Q: What is the starting design, and how does it sit? The target is a Syntaxin-6_N domain-containing protein from Hymenolepididae, possibly just one domain of it, and the binder is a nanobody.

Target: MDRPDPFYVVRDEIVKSLSQARVEYEAWKHEVVTKSTNIKPMETALRESVRNIDWDLEDLQETVLIVEKNPSKFCISSEELRSRQQFLQEVKNIVKNVKDQLYDPNELITGIQKPIKFDVAIANNAVSGAANRLNQNMHHNLP

Starting nanobody: DVQLVESGGGLVQPGGSLRLSCAASESIFSAFAMAWYRQGPGEQRELVAVITLTDETKYADSVKGRFTISRDNAKNMVYLLMSNLRPEDTAVYYCNRRGREPWGQGTQVTVSS

Predicted complex (target, then binder):
Amino acid sequence: MDRPDPFYVVRDEIVKSLSQARVEYEAWKHEVVTKSTNIKPMETALRESVRNIDWDLEDLQETVLIVEKNPSKFCISSEELRSRQQFLQEVKNIVKNVKDQLYDPNELITGIQKPIKFDVAIANNAVSGAANRLNQNMHHNLP
Amino acid sequence: DVQLVESGGGLVQPGGSLRLSCAASESIFSAFAMAWYRQGPGEQRELVAVITLTDETKYADSVKGRFTISRDNAKNMVYLLMSNLRPEDTAVYYCNRRGREPWGQGTQVTVSS
């Protein structure tokens, strides 16, 4: 098996980008909720990060499609493939929710929408369970 | 930390050809779609061509049929073969992963009669 599996390369990049976007989202959210006049720079940074994640999602989608078309070539179990699809969907949902709040910030101010949590299930590559538990623990420990 | 270095630009007559090269400093770029962009004088940077990790390609309408994007993952290279060049193709050309900061210096292509 000499062909590198690009899923984990793209996944790791998305996890980094989500971490950055979470920081930018919290800063933007703070300015929105306090009705600050200095929202624009925070909004611009967050929009750029979300756009970058959108583009990486296209690459991630292709890594999943390759495996779906040739499952035996990549030696990927059905459970692993479903785990990859779940990660892809969770990131898509985060991006969609951030975009929705950027479009109408008033729903955050009025409490109609709750702040977004940037937690995703990590696809198992070789060290299953441990990676998932670490992400879930980090999720519950964030303010 | 990862650098993309564009080269191969120059002065060429209308109808001429050029091959642009993009050297990536790391093999990580083989896992991503790569693109060429260009920015003409006083214009916004525009997408020219995309090559995906499965070597599928897409082109801006203005260059379709004249430009060919390709990649050589063993050499960490992305290429843009430009044929039948027109004065409107004059621009600084950039290689990038889907428009992400930071941009390289680019390579100047000038098509002059």
């Amino acid at each position: 098996m000499d062909r590198p599996d690009p899923f984990y390369v793209v996944r790791d990049e998305i996890v980094k980008s989500l971490s950055q976007a979470r920081v930018e989202y919290e800063a933007w959210k703070h300015e929105v909720v306090t009705k600050s006049t200095n929202i624009k720079p925070m909004e611009t940074a967050l929009r750029e990060s979300v756009r970058n994640i959108d583009w990486d999602l296209e690459d991630l989608q292709e890594t999943v499609l390759i495996v779906e078309k040739n499952p035996s070539k990549f030696c990927i179990s059905s459970e692993e493939l479903r785990s990859r699809q779940q990660f892809l969907q969770e990131v898509k949902n985060i991006v969609k929710n951030v975009k929705d709040q950027l479009y109408d910030p008033n729903e955050l101010i009025t409490g109609i929408q709750k702040p977004i949590k940037f937690d995703v299930a990590i696809a198992n590559n070789a060290v299953s369970g441990a990676a998932n538990r670490l992400n879930q623990n980090m999720h519950h420990n964030l303010p | 930390d990862v650098q993309l270095v564009e080269s191969g630009g120059g002065l060429v007559q209308p109808g001429g050809s050029l091959r642009l090269s993009c050297a990536a400093s790391e093999s990580i770029f083989s896992a991503f779609a790569m693109a060429w962009y260009r920015q003409g004088p006083g214009e916004q940077r525009e997408l020219v061509a995309v090559i995906t990790l499965t070597d599928e390609t897409k082109y801006a309408d203005s260059v379709k049929g004249r430009f060919t994007i390709s990649r050589d993952n063993a050499k960490n290279m992305v290429y843009l073969l430009m044929s039948n060049l027109r004065p409107e193709d004059t621009a600084v050309y950039y290689c990038n992963r889907r428009g992400r900061e930071p941009w390289g210096q680019g390579t100047q292509v000038t098509v002059s009669s």

A: All structures here are predictions, and effects on binding are computed from their interfaces rather than measured. Numbering is sequential along each chain, with no antibody scheme.

The nanobody sits against a helical, largely acidic surface. In CDR1, Ile28, Ala31 and Phe32 gather around target Val9, while the Ala33 backbone hydrogen-bonds to target Asp59. CDR2 lies against target Glu62 and Ile66. In CDR3, Arg97, Arg98 and Arg100 form salt bridges with the target's acids.

Q: With that as the parent sequence, what do the binder swaps Ile28Val and Phe32Ile do?

A: They are predicted to weaken binding and are dropped. Both original residues touch target Val9, and binder Phe32 also reaches target Val10, Glu13 and Asp59. Smaller side chains may cover this patch less well, but the variant cannot be placed reliably.

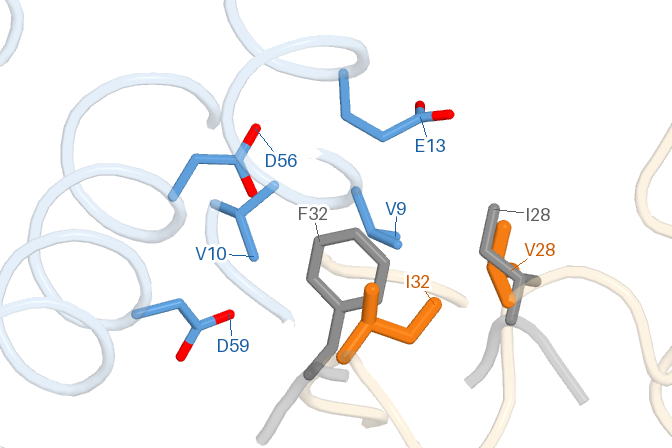
Phe32Ile and Ile28Val near target Val9, Val10 and Glu13, with old side chains gray, new ones orange and target residues blue. In every panel, a dashed line is a polar contact in that particular model; the discussion ignores those that don't recur across predictions.

Q: What about Phe32Thr, Arg98Phe and Arg100Asp?

A: This step is predicted to weaken binding greatly. In the parent, binder Arg98 pairs with target Glu58 and Asp59, and binder Arg100 with target Asp56. No dependable pose emerges, though losing positive charge and adding an acid plausibly suits this surface poorly.

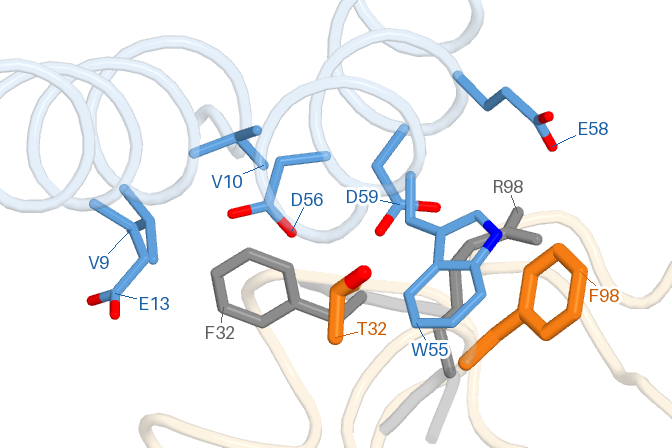
Arg98Phe and Phe32Thr laid onto the parent's pose, near target Val9, Trp55, Glu58 and Asp59.

Q: And Phe32Tyr with Arg97Tyr and Arg98Ile?

A: Predicted binding is again far weaker. Binder position 32 stays aromatic, but neutral residues cannot replace the arginines' salt bridges to target Glu13, Asp56, Glu58 and Asp59. The new arrangement is uncertain, and no single swap can be blamed.

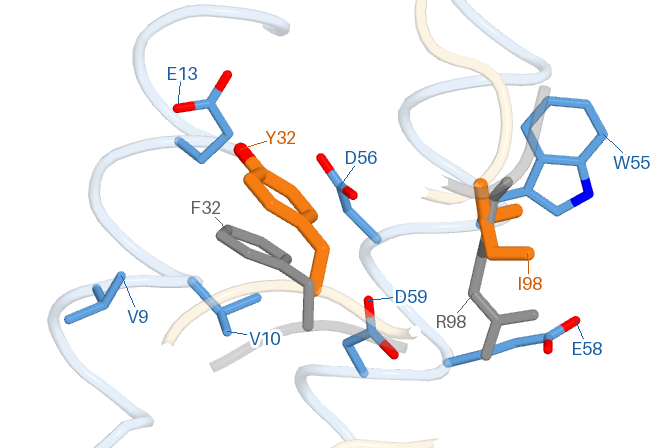
Phe32Tyr and Arg98Ile laid onto the parent's pose, near target Glu13, Trp55 and Asp59.

Q: How do Ala31Val and Arg98Val fare?

A: The pair is expected to weaken binding sharply. Binder Ala31 nestles against target Pro6 and Val9, while binder Arg98 lies along target Trp55 besides pairing with acids. Valine might crowd the first site or fall short in the second; without a trustworthy pose, both remain guesses.

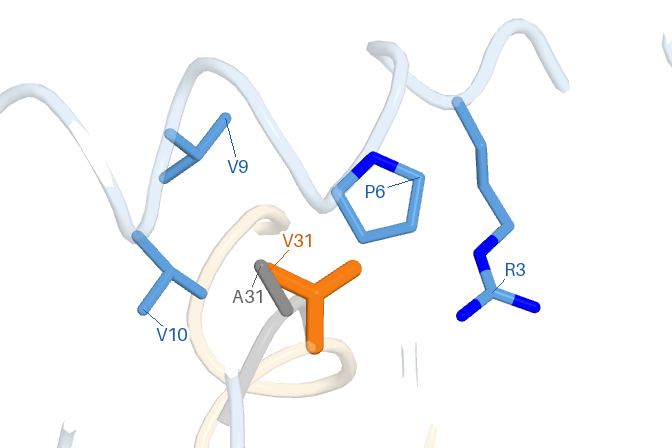
Ala31Val beside target Pro6, Val9 and Val10.

Q: What comes of Ser30Ile and Asp55Gly?

A: They are predicted to strengthen binding, and the variant becomes the parent sequence. Neither position touches the target steadily, before or after. Binder Leu53 even loses contact with target Asp59 and Glu62, and binder Arg97 its bridge to target Asp56. Shedding negative charge may help, but the contacts do not explain the gain.

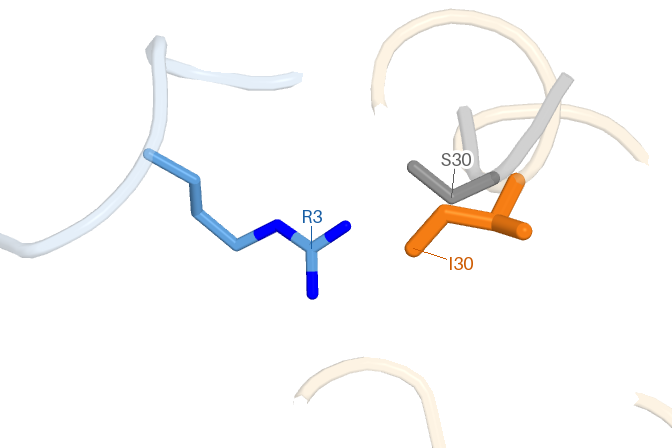
Ser30Ile with target Arg3.

Q: What happens with Phe32Tyr and Arg97Ser?

A: A large weakening is predicted, so neither is kept. Serine cannot reproduce the salt bridge from binder Arg97 to target Glu13, and tyrosine adds a hydroxyl to a ring lying against target Val10, Glu13 and Asp59. Either could matter, and the variant's placement is unresolved.

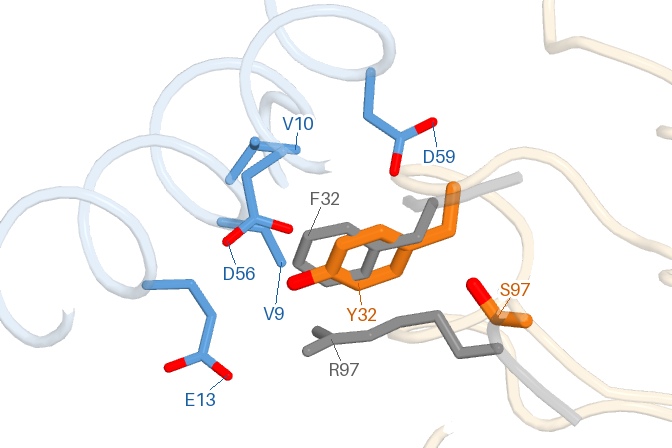
Phe32Tyr and Arg97Ser near target Val10, Glu13 and Asp59.

Q: And Glu56Ser alone?

A: This swap is predicted to strengthen binding and joins the parent sequence. Neither side chain makes a steady contact, although the backbone of binder Ala74 gains a hydrogen bond to target Arg3. In the starting design, binder Glu56 lies near target Glu62, so reduced repulsion is a reasonable inference.

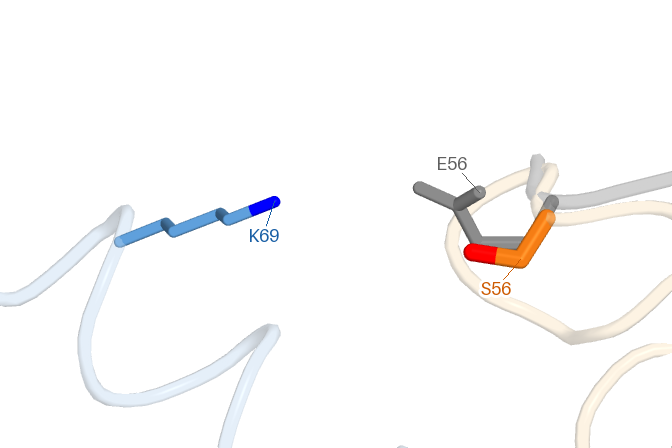
Glu56Ser with target Lys69.

Q: What does Thr54Glu do?

A: It is predicted to weaken binding and is set aside. In the current parent, binder Thr54 hydrogen-bonds to target Glu62 through both backbone and side chain. Glutamate touches target Ile66 but gives up those bonds and brings like charges together, which probably accounts for the decline.

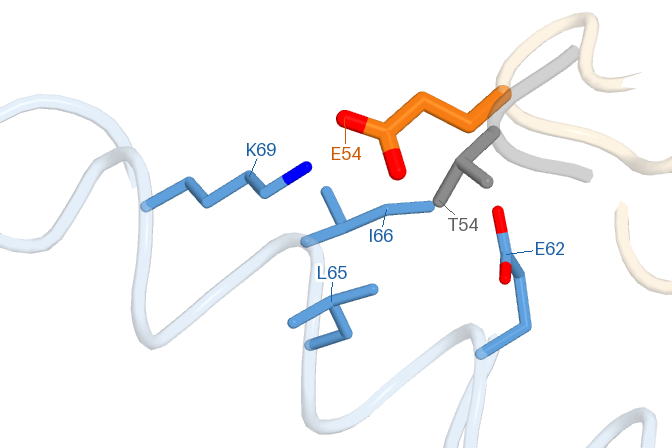
Thr54Glu among target Glu62, Leu65, Ile66 and Lys69.

Q: What about Arg97Asp, Arg98Gly and Gly99Leu in CDR3?

A: Together they are expected to weaken binding severely. Binder Gly99 has no steady partner, but the arginines bridge to target Glu13 and Glu58. Reversing one charge and removing the other likely undermines that attraction, though there is no reliable pose to inspect.

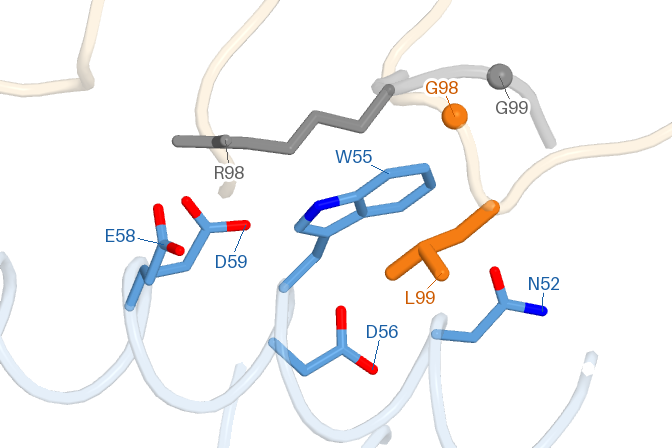
Arg98Gly and Gly99Leu laid onto the parent's pose, near target Trp55, Glu58 and Asp59.

Q: How does the step with Ile30Ser and Thr54Asp turn out?

A: Modelled binding is much weaker. Binder Ile30 by now touches target Arg3, and serine does not. Aspartate, like glutamate earlier, meets target Ile66 and loses the hydrogen bonds to target Glu62; binder Thr52 lets go of that residue too. An acid at binder position 54 looks unwelcome, although the other swap may contribute.

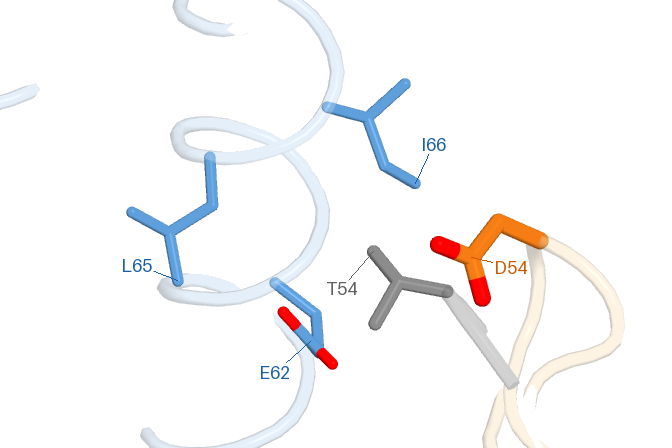
Thr54Asp near target Glu62, Leu65 and Ile66.

Q: And Leu53Phe?

A: That is predicted to weaken binding, so leucine stays. It touches target Pro6, Glu62, Thr63 and Ile66, whereas phenylalanine retains only Ile66. Binder Thr52 and the Thr54 backbone also lose hydrogen bonds to target Glu62, suggesting that the bulkier ring unseats CDR2.

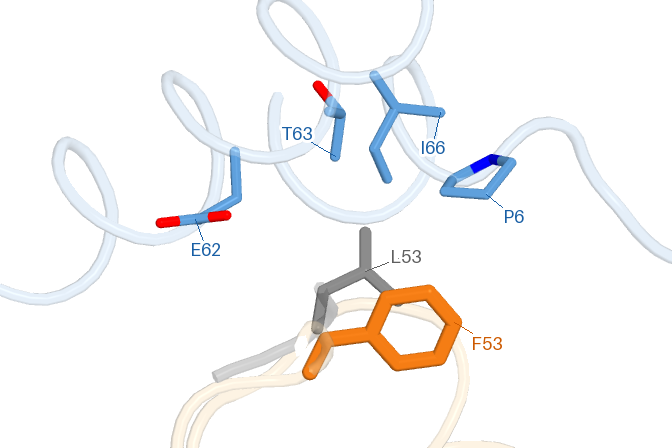
Leu53Phe among target Pro6, Glu62, Thr63 and Ile66.

Q: What if Leu53Phe comes with Ile30Lys and Arg98His?

A: The combination is predicted to weaken binding greatly. Lysine meets target Val9 where isoleucine meets target Arg3, and phenylalanine has no steady partner. Histidine stays against target Trp55 but lacks the bridge to target Glu58. CDR2 again loses hydrogen bonds to target Glu62, so several losses may add up.

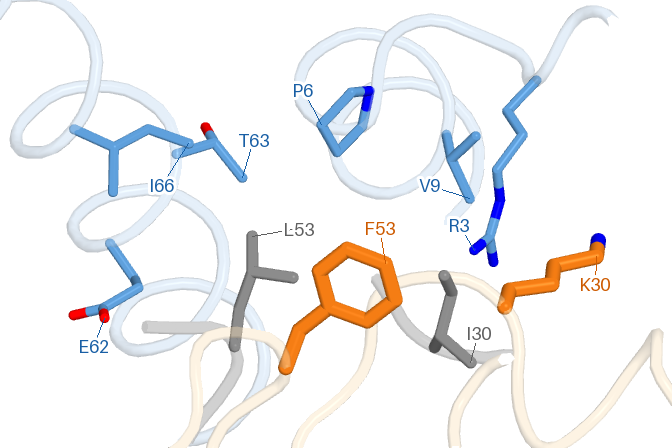
Leu53Phe and Ile30Lys with target Arg3, Val9, Glu62 and Ile66.

Q: What is the effect of Arg100Ser?

A: Predicted binding is essentially unchanged, and the parent sequence keeps arginine. Serine gives up hydrogen bonds to target Asn52 and a salt bridge to target Asp56. However, binder Arg97 picks up target Asp56 and binder Arg98 picks up target Asp59, so the neighbouring arginines may compensate.

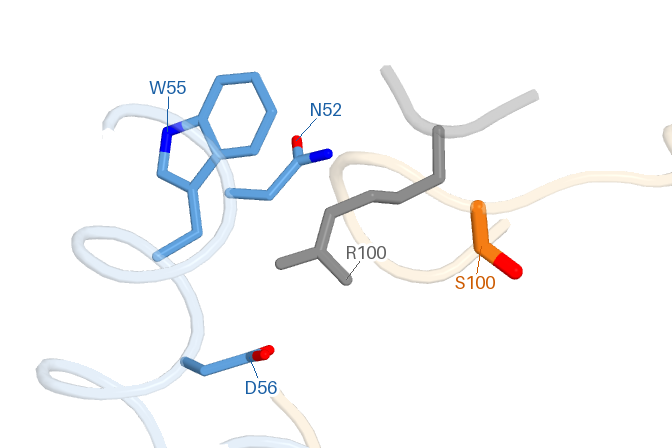
Arg100Ser near target Asn52, Trp55 and Asp56.

Q: And Ala33Asn?

A: This swap is expected to weaken binding sharply. Asparagine keeps the backbone hydrogen bond to target Asp59 and adds one from its side chain. Yet binder Leu53 loses target Pro6 and Thr63, and binder Thr52 fits less closely against target Glu62. The larger residue may win a local bond at the expense of the surrounding fit.

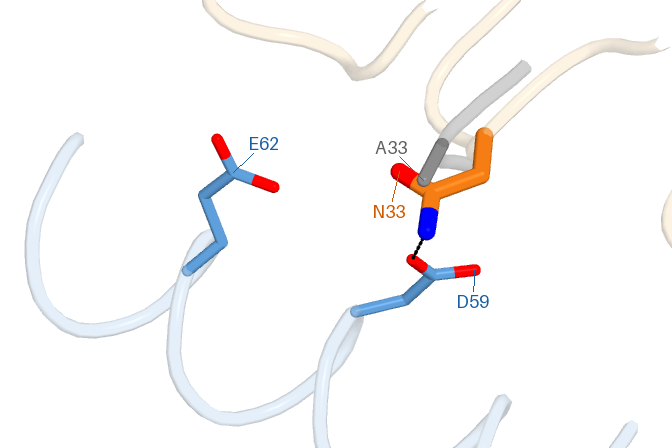
Ala33Asn beside target Asp59 and Glu62.

Q: What do Glu26Leu, Met34Leu and Glu101Gly do?

A: They are predicted to strengthen binding, and all enter the parent sequence. None of the old residues contacts the target steadily; of the new ones, only Leu26 does, resting against target Arg3. Binder Ile30 gains target Pro6, and binder Arg98 and Arg100 gain bridges to target Asp59 and Glu13 respectively, while some contacts go, including binder Ala74's bond to target Arg3. Removing two acids may favor this acidic surface, but no swap is isolated.

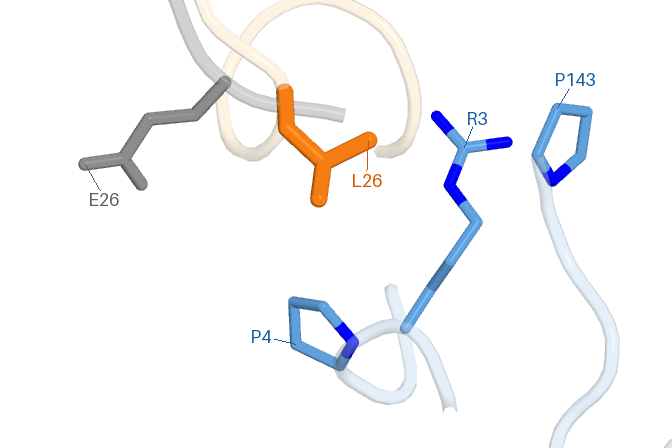
Glu26Leu near target Arg3 and Pro4, with the old binder laid onto the new pose.

Q: What about Phe32Ser, Thr54Phe and Arg97Gln?

A: Predicted binding weakens greatly, and the swaps are discarded. Serine only grazes target Asp56, and glutamine merely brushes target Glu13, replacing broad ring contacts and a salt bridge. The nanobody shifts, with its Phe54 against target Asp59, Glu62, Thr63 and Ile66, and its Leu47 and Val50 against target Trp55. These gains apparently cannot offset the losses, which extend across CDR1.

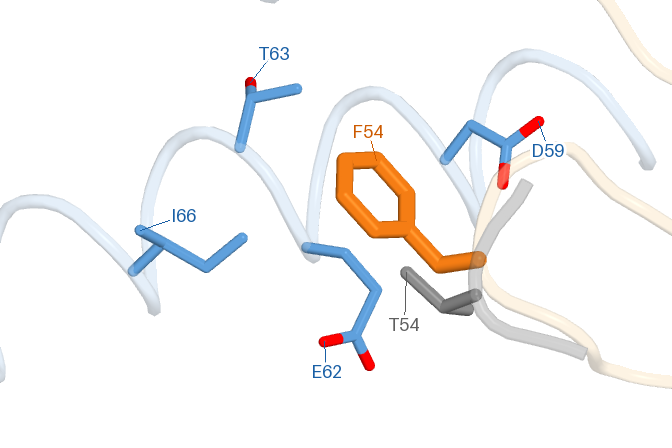
Thr54Phe near target Asp59, Glu62, Thr63 and Ile66, with the old binder laid onto the new pose.

Q: And Arg97Asn by itself?

A: It is predicted to weaken binding, so arginine remains. Asparagine loses the salt bridge to target Glu13 and finds no steady replacement. With no other contact changing, this suggests that the long, positive side chain matters in its own right.

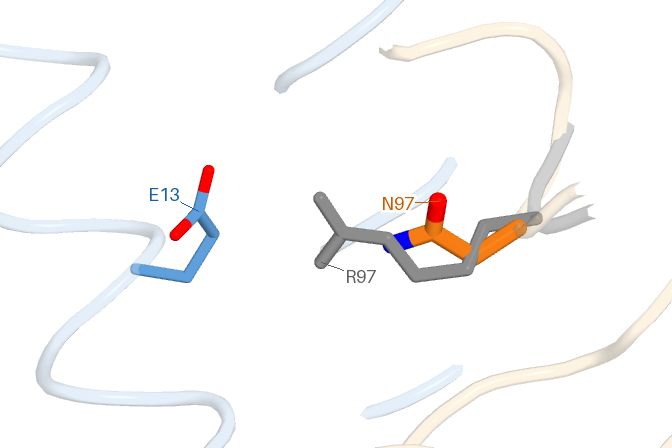
Arg97Asn with target Glu13.

Q: Which design comes out best overall?

A: The one carrying Glu26Leu, Ser30Ile, Met34Leu, Asp55Gly, Glu56Ser and Glu101Gly. It is predicted to bind far more strongly than the start, with moderate confidence in the modelled interface.

Final nanobody: DVQLVESGGGLVQPGGSLRLSCAASLSIFIAFALAWYRQGPGEQRELVAVITLTGSTKYADSVKGRFTISRDNAKNMVYLLMSNLRPEDTAVYYCNRRGRGPWGQGTQVTVSS

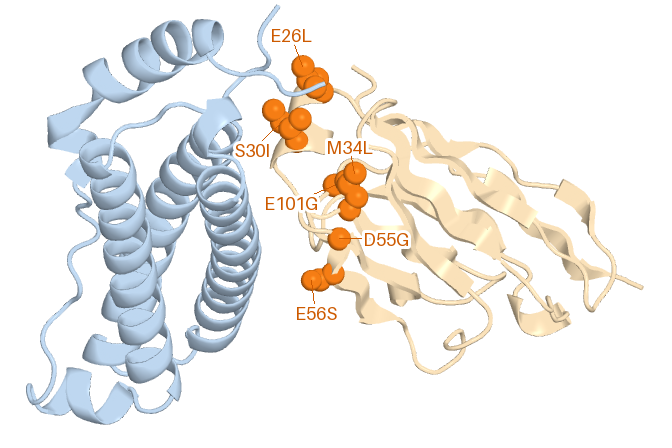
The whole final complex, with the target pale blue, the binder pale orange and side chains that differ from the start as orange spheres.

Q: What does this target want from a binder?

A: The predictions favor long, positive side chains in CDR3: binder Arg97 for target Glu13, and binder Arg98 for target Trp55, Glu58 and Asp59, while binder Arg100 can give way to serine. In CDR1, they favor Phe32 over target Val9 and Val10, a small Ala33 with its backbone bonded to target Asp59, and hydrophobic Leu26 and Ile30 by target Arg3, Pro4 and Pro6. The evidence for binder positions 26, 30, 32 and 98 comes only from combined swaps. In CDR2, they favor Thr52 and Thr54 hydrogen-bonding to target Glu62, with binder Leu53 against target Ile66.

They disfavor an acid at binder position 54, added bulk such as Asn33 or Phe53, and loss of Arg97 or Arg98. Every step predicted to strengthen binding keeps the central contact residues and removes at least one binder acid that has no steady partner on the target.